Nanobody variants against a DUF1033 family protein from Bacillales

Target sequence: MYEIIYMRADYEPWWQFEGWEEHIQERKVFDCEKSAEAGLSELISRFRQECEHEAEKDGKFWAFWNVKEVCYCEDCAEDLQLFHGLIVMKDGKPHPFSKK

Starting nanobody, numbered sequentially along its chain: QVQLQESGGGLVQPGGSLRLSCAASGFTSSITKMYWVRQAPGEGREWVSVIRVKTGSTYYADSVKGRFTIARDNVKNTLYLLMDSLKSDDTAVYYCAAWVLNRALDESGYHWGQGTQVTVSS

The predicted pose of the binder on its target:
């Protein structure tokens, strides 16, 4: 069971700080690896069109951001950088697609 | 304007310990997160640990959990990485990094130090 997670947070998705699940905006579920790969490619392409910057980690995490997009951190009493995060999930855990 | 300078690297035996330091200078009030990142020869960069400056929240890569500790002295603007139980595969250049949020100067993003070499060898 593959899922692609989209989250919005003040940190890159690979850190998964406590409570990170509350930042999930969208969850797409796929029957097989090939359809999940296609879904991820579409999302990456869309965020590349919308965002100035990106980073990737371990084939399972992507972060996208624009310098001018911020989110307010109530505990910090200040604005922080907004990250659009994508996570590849297999059976409820971050997991890369199979290597070719 | 943010500048980062690492120190404390060196040669150590397996099972040994080191403490890395990263002195931050310049417009340090814009730093919101600080990181340790390492790169072994011929490898990509590995995100080792992060600390959120305002809350003190920390996270570690699975490869270093239980052995490494990230800490920050807010008064000195110095980041530390305490490394215990070192293994040969911890050999790498260790970089200090910071996320700077300064929209006025267009300097927002990752800022990197120059790195300090850690070599774990018998």
């Amino acid at each position: 069971m593959y899922e692609i997670i989209y989250m919005r947070a003040d940190y890159e998705p690979w850190w998964q700080f406590e409570g990170w699940e509350e930042h999930i905006q969208e969850r797409k579920v796929f029957d097989c690896e090939k359809s999940a790969e296609a879904g991820l490619s579409e999302l990456i392409s869309r965020f590349r069109q919308e965002c100035e910057h990106e980073a990737e980690k371990d084939g399972k995490f992507w972060a996208f951001w624009n310098v001018k997009e911020v989110c307010y951190c109530e505990d910090c009493a200040e604005d922080l950088q907004l990250f659009h995060g994508l996570i590849v999930m297999k059976d409820g855990k971050p997991h890369p697609f199979s290597k070719k | 304007q943010v500048q980062l300078q690492e120190s404390g690297g060196g040669l150590v035996q397996p099972g040994g310990s080191l403490r890395l330091s990263c002195a931050a200078s310049g417009f340090t009030s814009s730093i919101t997160k600080m990181y340790w990142v390492r790169q072994a020869p011929g490898e990509g960069r590995e995100w080792v640990s992060v600390i959120r400056v305002k809350t003190g929240s920390t996270y570690y890569a699975d490869s270093v959990k239980g052995r490494f500790t990230i800490a920050r002295d807010n008064v000195k603007n110095t980041l530390y990485l305490l490394m215990d139980s070192l293994k040969s595969d911890d050999t790498a250049v260790y970089y200090c990094a910071a996320w700077v949020l300064n929209r006025a100067l267009d300097e927002s993003g990752y800022h990197w130090g120059q790195g300090t070499q850690v070599t774990v060898s018998s």

All structures and outcomes here are computed predictions, and none is an experimental measurement.

Step 1. For the binder edit Ser57Gly, the prediction is weaker binding than the starting design. Ser57, in CDR2, rests against target Phe17, whereas glycine makes no lasting contact. Even this small side chain seems to supply useful packing, and it stays.

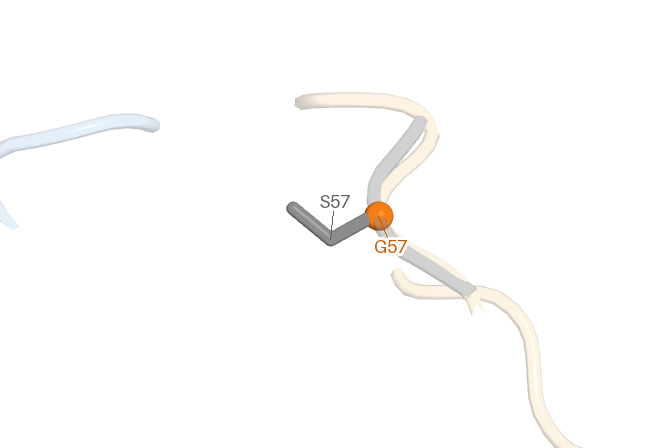
The Ser57Gly site, with no target residue near enough to draw; close-ups show the old side chain in gray, the new in orange and target residues in blue. In every panel, a dashed line is a polar contact in that particular model; the discussion ignores those that don't recur across predictions.

Step 2. If the binder is edited by Trp99Leu, it is expected to bind far less strongly. Trp99, in CDR3, lies against target Trp65, Gln81 and Phe83. The leucine variant cannot be placed reliably, perhaps because this largely aromatic patch needs a flat ring against it.

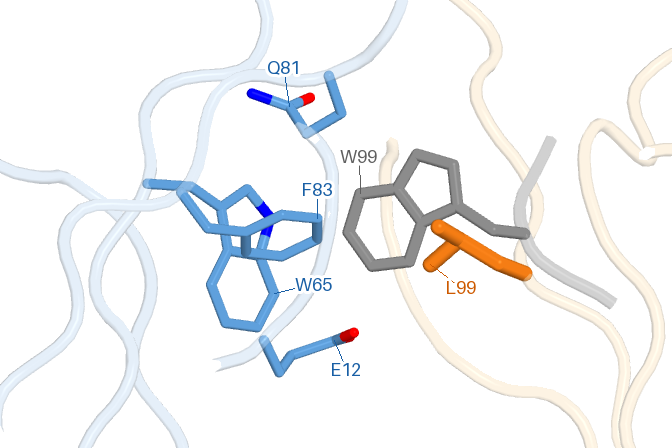
Trp99Leu with target Glu12, Trp65, Gln81 and Phe83.

Step 3. Variant Lys54Gly has a predicted affinity about equal to that of the start. Lys54, in CDR2, lies along target Cys76 and Glu78. Glycine only grazes Cys76, while binder Leu101 gains contact with target Gln81. The lysine appears dispensable, but the edit brings no advantage and is not kept.

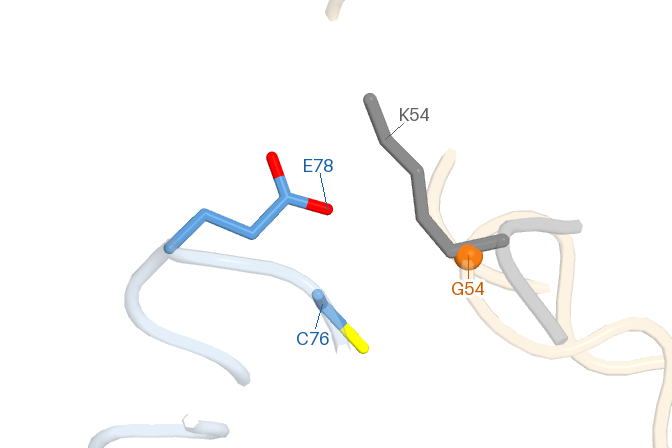
Lys54Gly with target Cys76 and Glu78.

Step 4. The binder with Trp99Arg is predicted to bind far less avidly than the start. Where tryptophan meets target Trp65, Gln81 and Phe83, arginine yields no dependable model of the complex. A flexible, charged side chain probably suits this patch poorly.

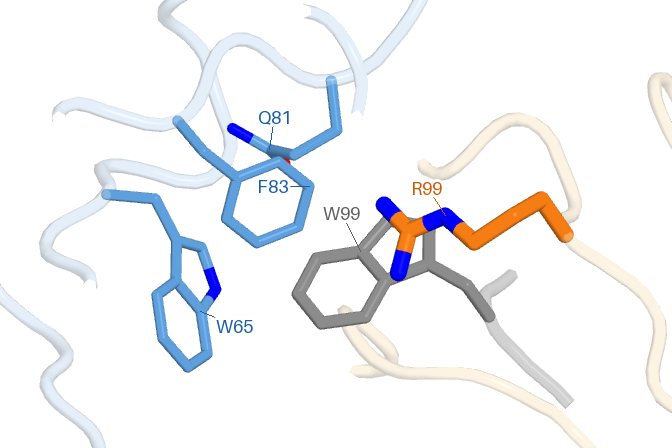
Trp99Arg with target Trp65, Gln81 and Phe83.

Step 5. With Lys54Met, computed binding weakens relative to the start. Methionine touches target Cys76 and Glu78 as lysine does. Elsewhere, binder Leu101 gains packing with target Gln81, and binder Tyr35 loses packing with target Glu12. Loss of charge alone cannot explain the result, since glycine is tolerated, and the cause remains unclear.

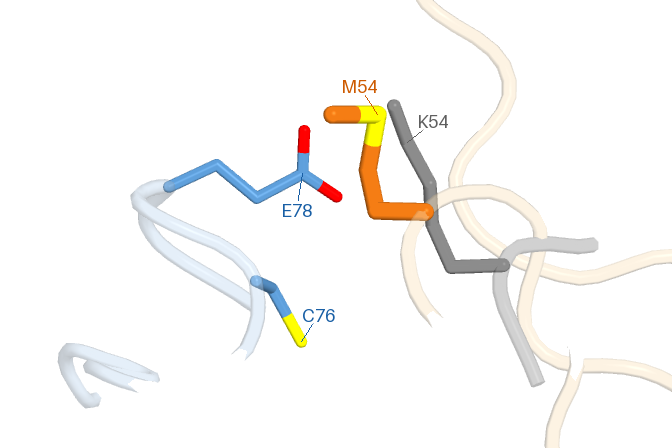
Lys54Met with target Cys76 and Glu78.

Step 6. If the binder carries Thr55Ser, it is predicted to bind far more strongly. Thr55, in CDR2, only skims target Asp75 and Cys76, while serine settles against both. Removing the methyl group while keeping the hydroxyl may allow a closer fit. Binder Arg52 also shifts its packing from target Tyr11 and Phe17 to Cys76. In the binder's CDR3, Ser108 gains a hydrogen bond to target Gln81, Tyr110 leaves target Trp65, and Asp106 comes near target Glu52. This variant becomes the best design so far.

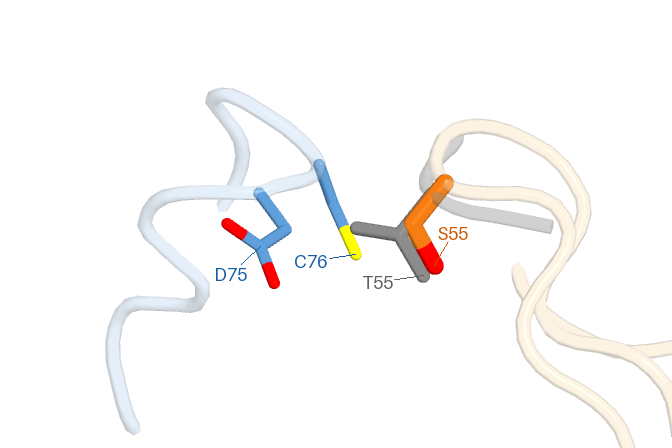
Thr55Ser with target Asp75 and Cys76, the earlier binder superimposed on the new pose.

Step 7. Variant Ser108Ala has much lower predicted affinity than the best design so far. Alanine preserves the contact with target Val67 but has no hydroxyl to bond with target Gln81, and binder Arg52 loses contact with target Cys76. Packing alone appears insufficient here, so serine stays.

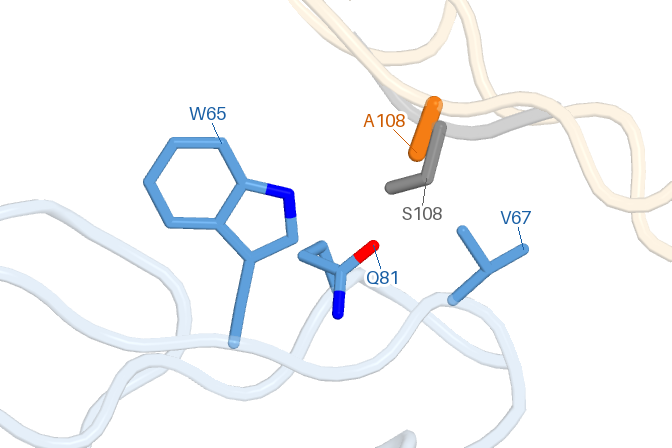
Ser108Ala with target Trp65, Val67 and Gln81.

Step 8. The binder with Asp106Gly is expected to bind more avidly than the best design so far. Asp106 holds a negative charge near target Glu52, and glycine, which just brushes target Val67, probably relieves the repulsion. Added backbone freedom may also help. Binder Thr32 gains contact with target Glu78, although binder Ser108 loses its bond to target Gln81. Thr55Ser/Asp106Gly is carried forward.

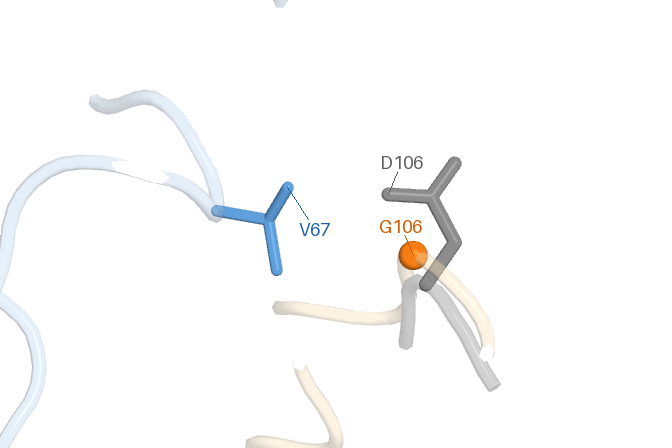
Asp106Gly with target Val67.

Step 9. For Tyr110Leu, the prediction is weaker binding than the best design so far. Tyr110 hydrogen-bonds to target Glu12, whereas the nonpolar leucine finds no stable partner. Binder Tyr35 also loses its bond and packing with that glutamate, which suggests that the two tyrosines hold it together. The edit is dropped.

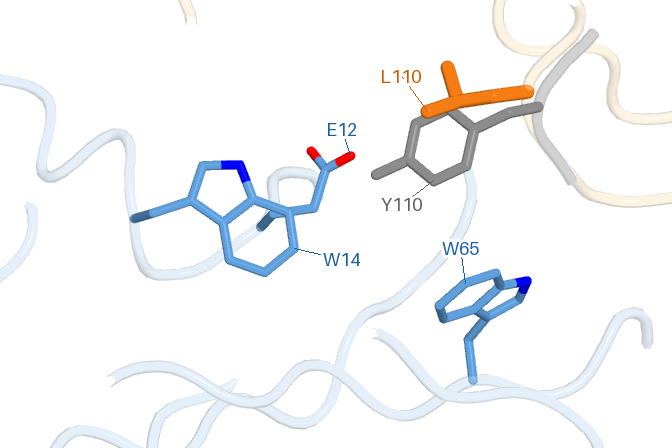
Tyr110Leu with target Glu12, Trp14 and Trp65.

Step 10. If the binder is edited by Tyr59Val, it is predicted to bind less strongly. Tyr59, in CDR2, leans on target Phe17, and valine touches both Phe17 and Trp15 of the target. Other contacts rearrange, with binder Arg52 moving from target Leu80 to Phe17. The contacts offer no clear explanation, though a ring may fit this aromatic surface better. Tyrosine stays.

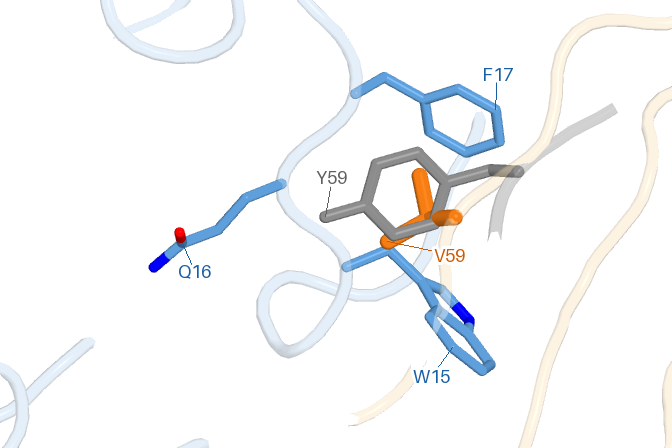
Tyr59Val with target Trp15, Gln16 and Phe17.

Step 11. Variant Ser108Ala, now made on Thr55Ser/Asp106Gly, has sharply decreased predicted affinity. In this background, serine hydrogen-bonds to target Trp65 through both backbone and side chain. Alanine keeps the backbone bond and the contact with target Val67 but loses the side-chain bond. Together with step 7, this suggests that the hydroxyl matters even when its partner changes.

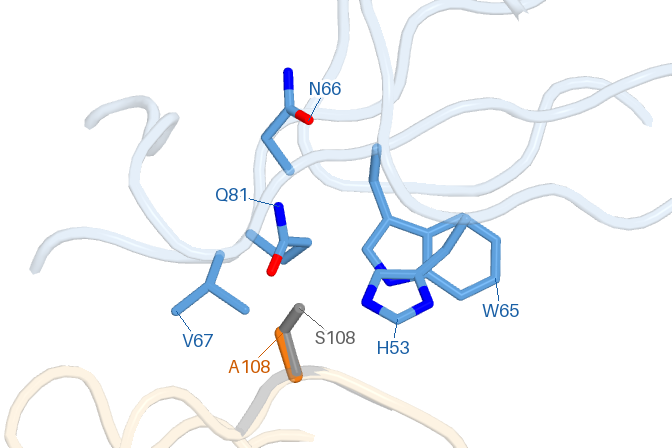
Ser108Ala with target His53, Trp65, Asn66, Val67 and Gln81.

Step 12. The binder with Tyr35Lys is expected to bind far less avidly than the best design so far. Tyr35, in CDR1, hydrogen-bonds to target Glu12 and lies against both that residue and target Trp15. Lysine could in principle pair with the glutamate, yet no reliable bound arrangement emerges. Opposite charge seems a poor substitute for a ring bearing a hydroxyl.

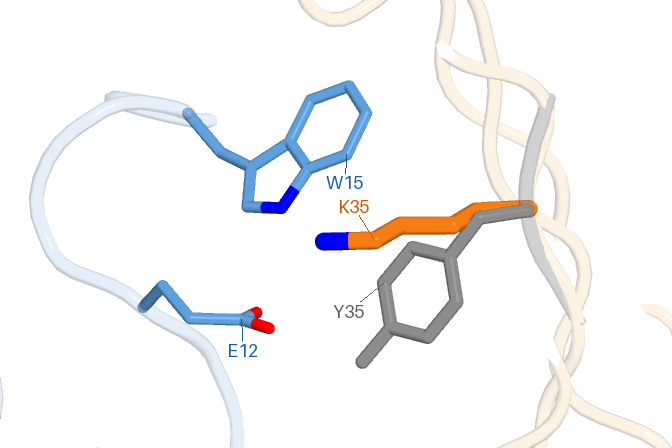
Tyr35Lys superimposed on the earlier design's pose, with target Glu12 and Trp15.

Step 13. With Arg103His, modelled binding is greatly weakened relative to the best design so far. Arg103, in CDR3, rests on target Val70 and forms a salt bridge with target Asp79. Histidine, shorter and mostly neutral, only grazes target Val67 and Val70. The loss of reach and charge is a likely cause, and binder Ser108 also loses its side-chain bond to target Trp65.

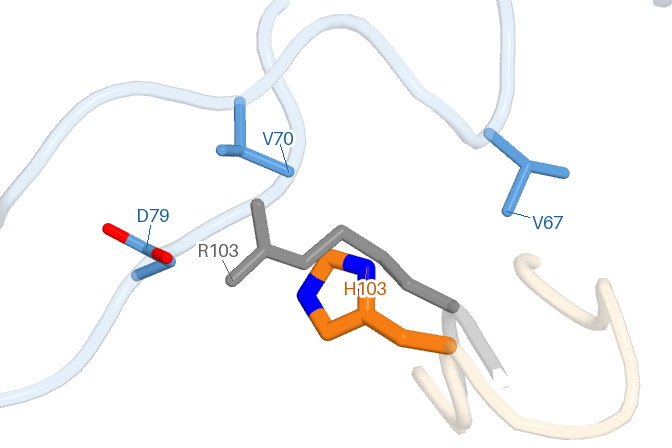
Arg103His with target Val67, Val70 and Asp79.

Step 14. If the binder carries Thr32Ser, it is predicted to bind far less strongly. Thr32, in CDR1, fits against target Glu78 and Leu80, which serine hardly reaches. Binder Tyr35 also loses its hold on target Glu12. The methyl group appears to provide needed packing here, so the same substitution has opposite effects at binder positions 32 and 55.

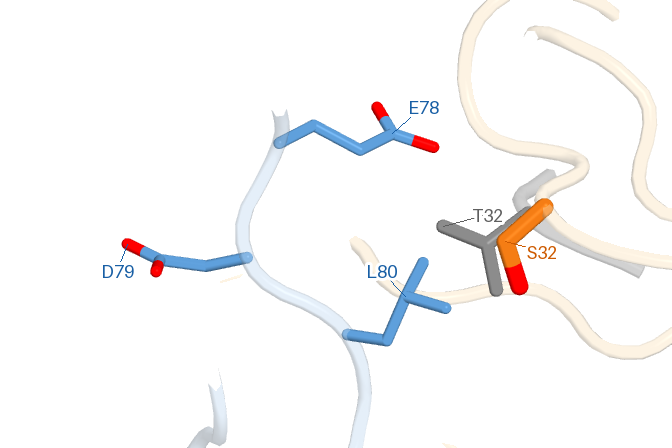
Thr32Ser with target Glu78, Asp79 and Leu80.

Step 15. Variant Leu101Trp has lower computed affinity than the best design so far. Leu101, in CDR3, contacts target Leu80 and Gln81. Tryptophan keeps these, adds target Val70 and Asp79, and hydrogen-bonds to the backbone of target Val67. However, binder Thr32 loses its packing, and binder Lys33 loses its bond to the backbone of target Asp10. The larger side chain may gain its contacts at the expense of CDR1.

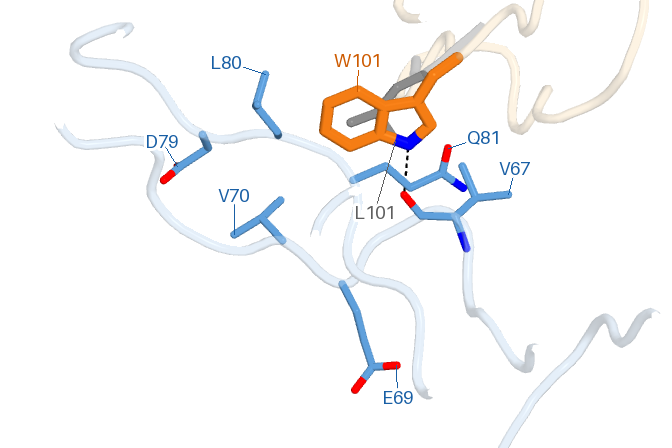
Leu101Trp with target Val67, Val70, Asp79, Leu80 and Gln81.

Step 16. The binder with Arg103Ser is expected to bind much less avidly than the best design so far. Serine makes only glancing contact with target Val67, giving up the packing with target Val70 and the salt bridge to target Asp79. As with histidine, the result points to a need for a long, positive side chain.

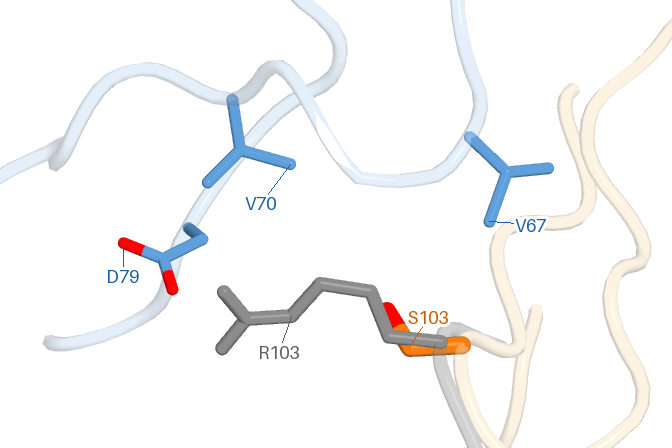
Arg103Ser with target Val67, Val70 and Asp79.

Step 17. For Trp99Phe, the prediction is improved binding relative to the best design so far. Phenylalanine meets target Trp65, Gln81 and Phe83 as tryptophan does. Binder Arg103 gains contact with target Val67, and binder Ser108 regains its bond to target Gln81. Unlike leucine and arginine, phenylalanine preserves an aromatic face, and being smaller than tryptophan it may let the loop settle closer. The edit is kept.

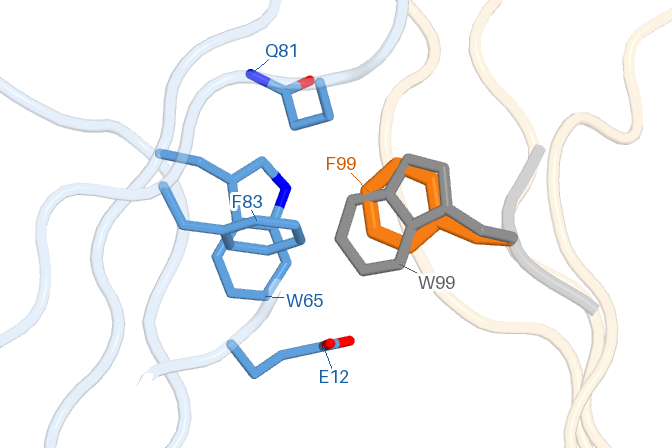
Trp99Phe with target Glu12, Trp65, Gln81 and Phe83.

The best design overall is Thr55Ser/Trp99Phe/Asp106Gly. It is predicted to bind far better than the start, and its interface is modelled with confidence.

Final sequence: QVQLQESGGGLVQPGGSLRLSCAASGFTSSITKMYWVRQAPGEGREWVSVIRVKSGSTYYADSVKGRFTIARDNVKNTLYLLMDSLKSDDTAVYYCAAFVLNRALGESGYHWGQGTQVTVSS

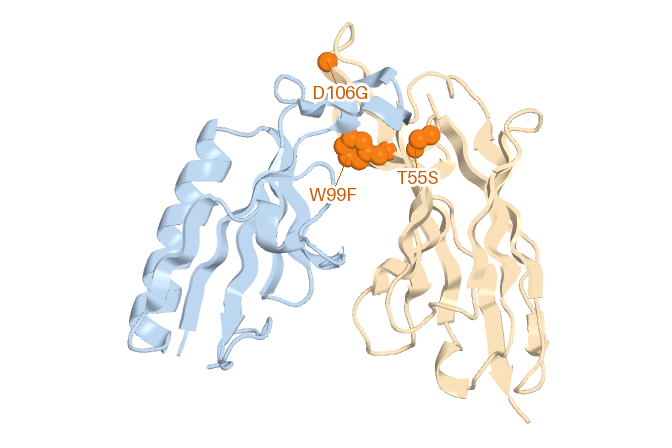
The final complex, with the target in pale blue, the binder in pale orange and the edited residues as orange spheres.

Against this target, the predictions favor aromatic side chains at several binder positions. Position 99 calls for a ring against target Trp65, Gln81 and Phe83, with phenylalanine preferred to tryptophan. Tyrosines at binder positions 35 and 110 hydrogen-bond to target Glu12, and another at 59 covers target Phe17. The favored polar contacts are binder Arg103, paired with target Asp79, and binder Ser108, bonded to target Trp65 and Gln81.

The predictions also favor closely matched sizes on the binder: serine at 55 beside target Asp75 and Cys76, threonine at 32 and leucine at 101 against target Leu80, and serine over glycine at 57. Binder position 54 accepts lysine or glycine better than methionine. The features to avoid in the binder are a negative charge at 106 near target Glu52, a nonaromatic residue at 35 or 99, tryptophan's bulk at 101, and loss of the methyl at 32, the long cation at 103 or the hydroxyl at 108.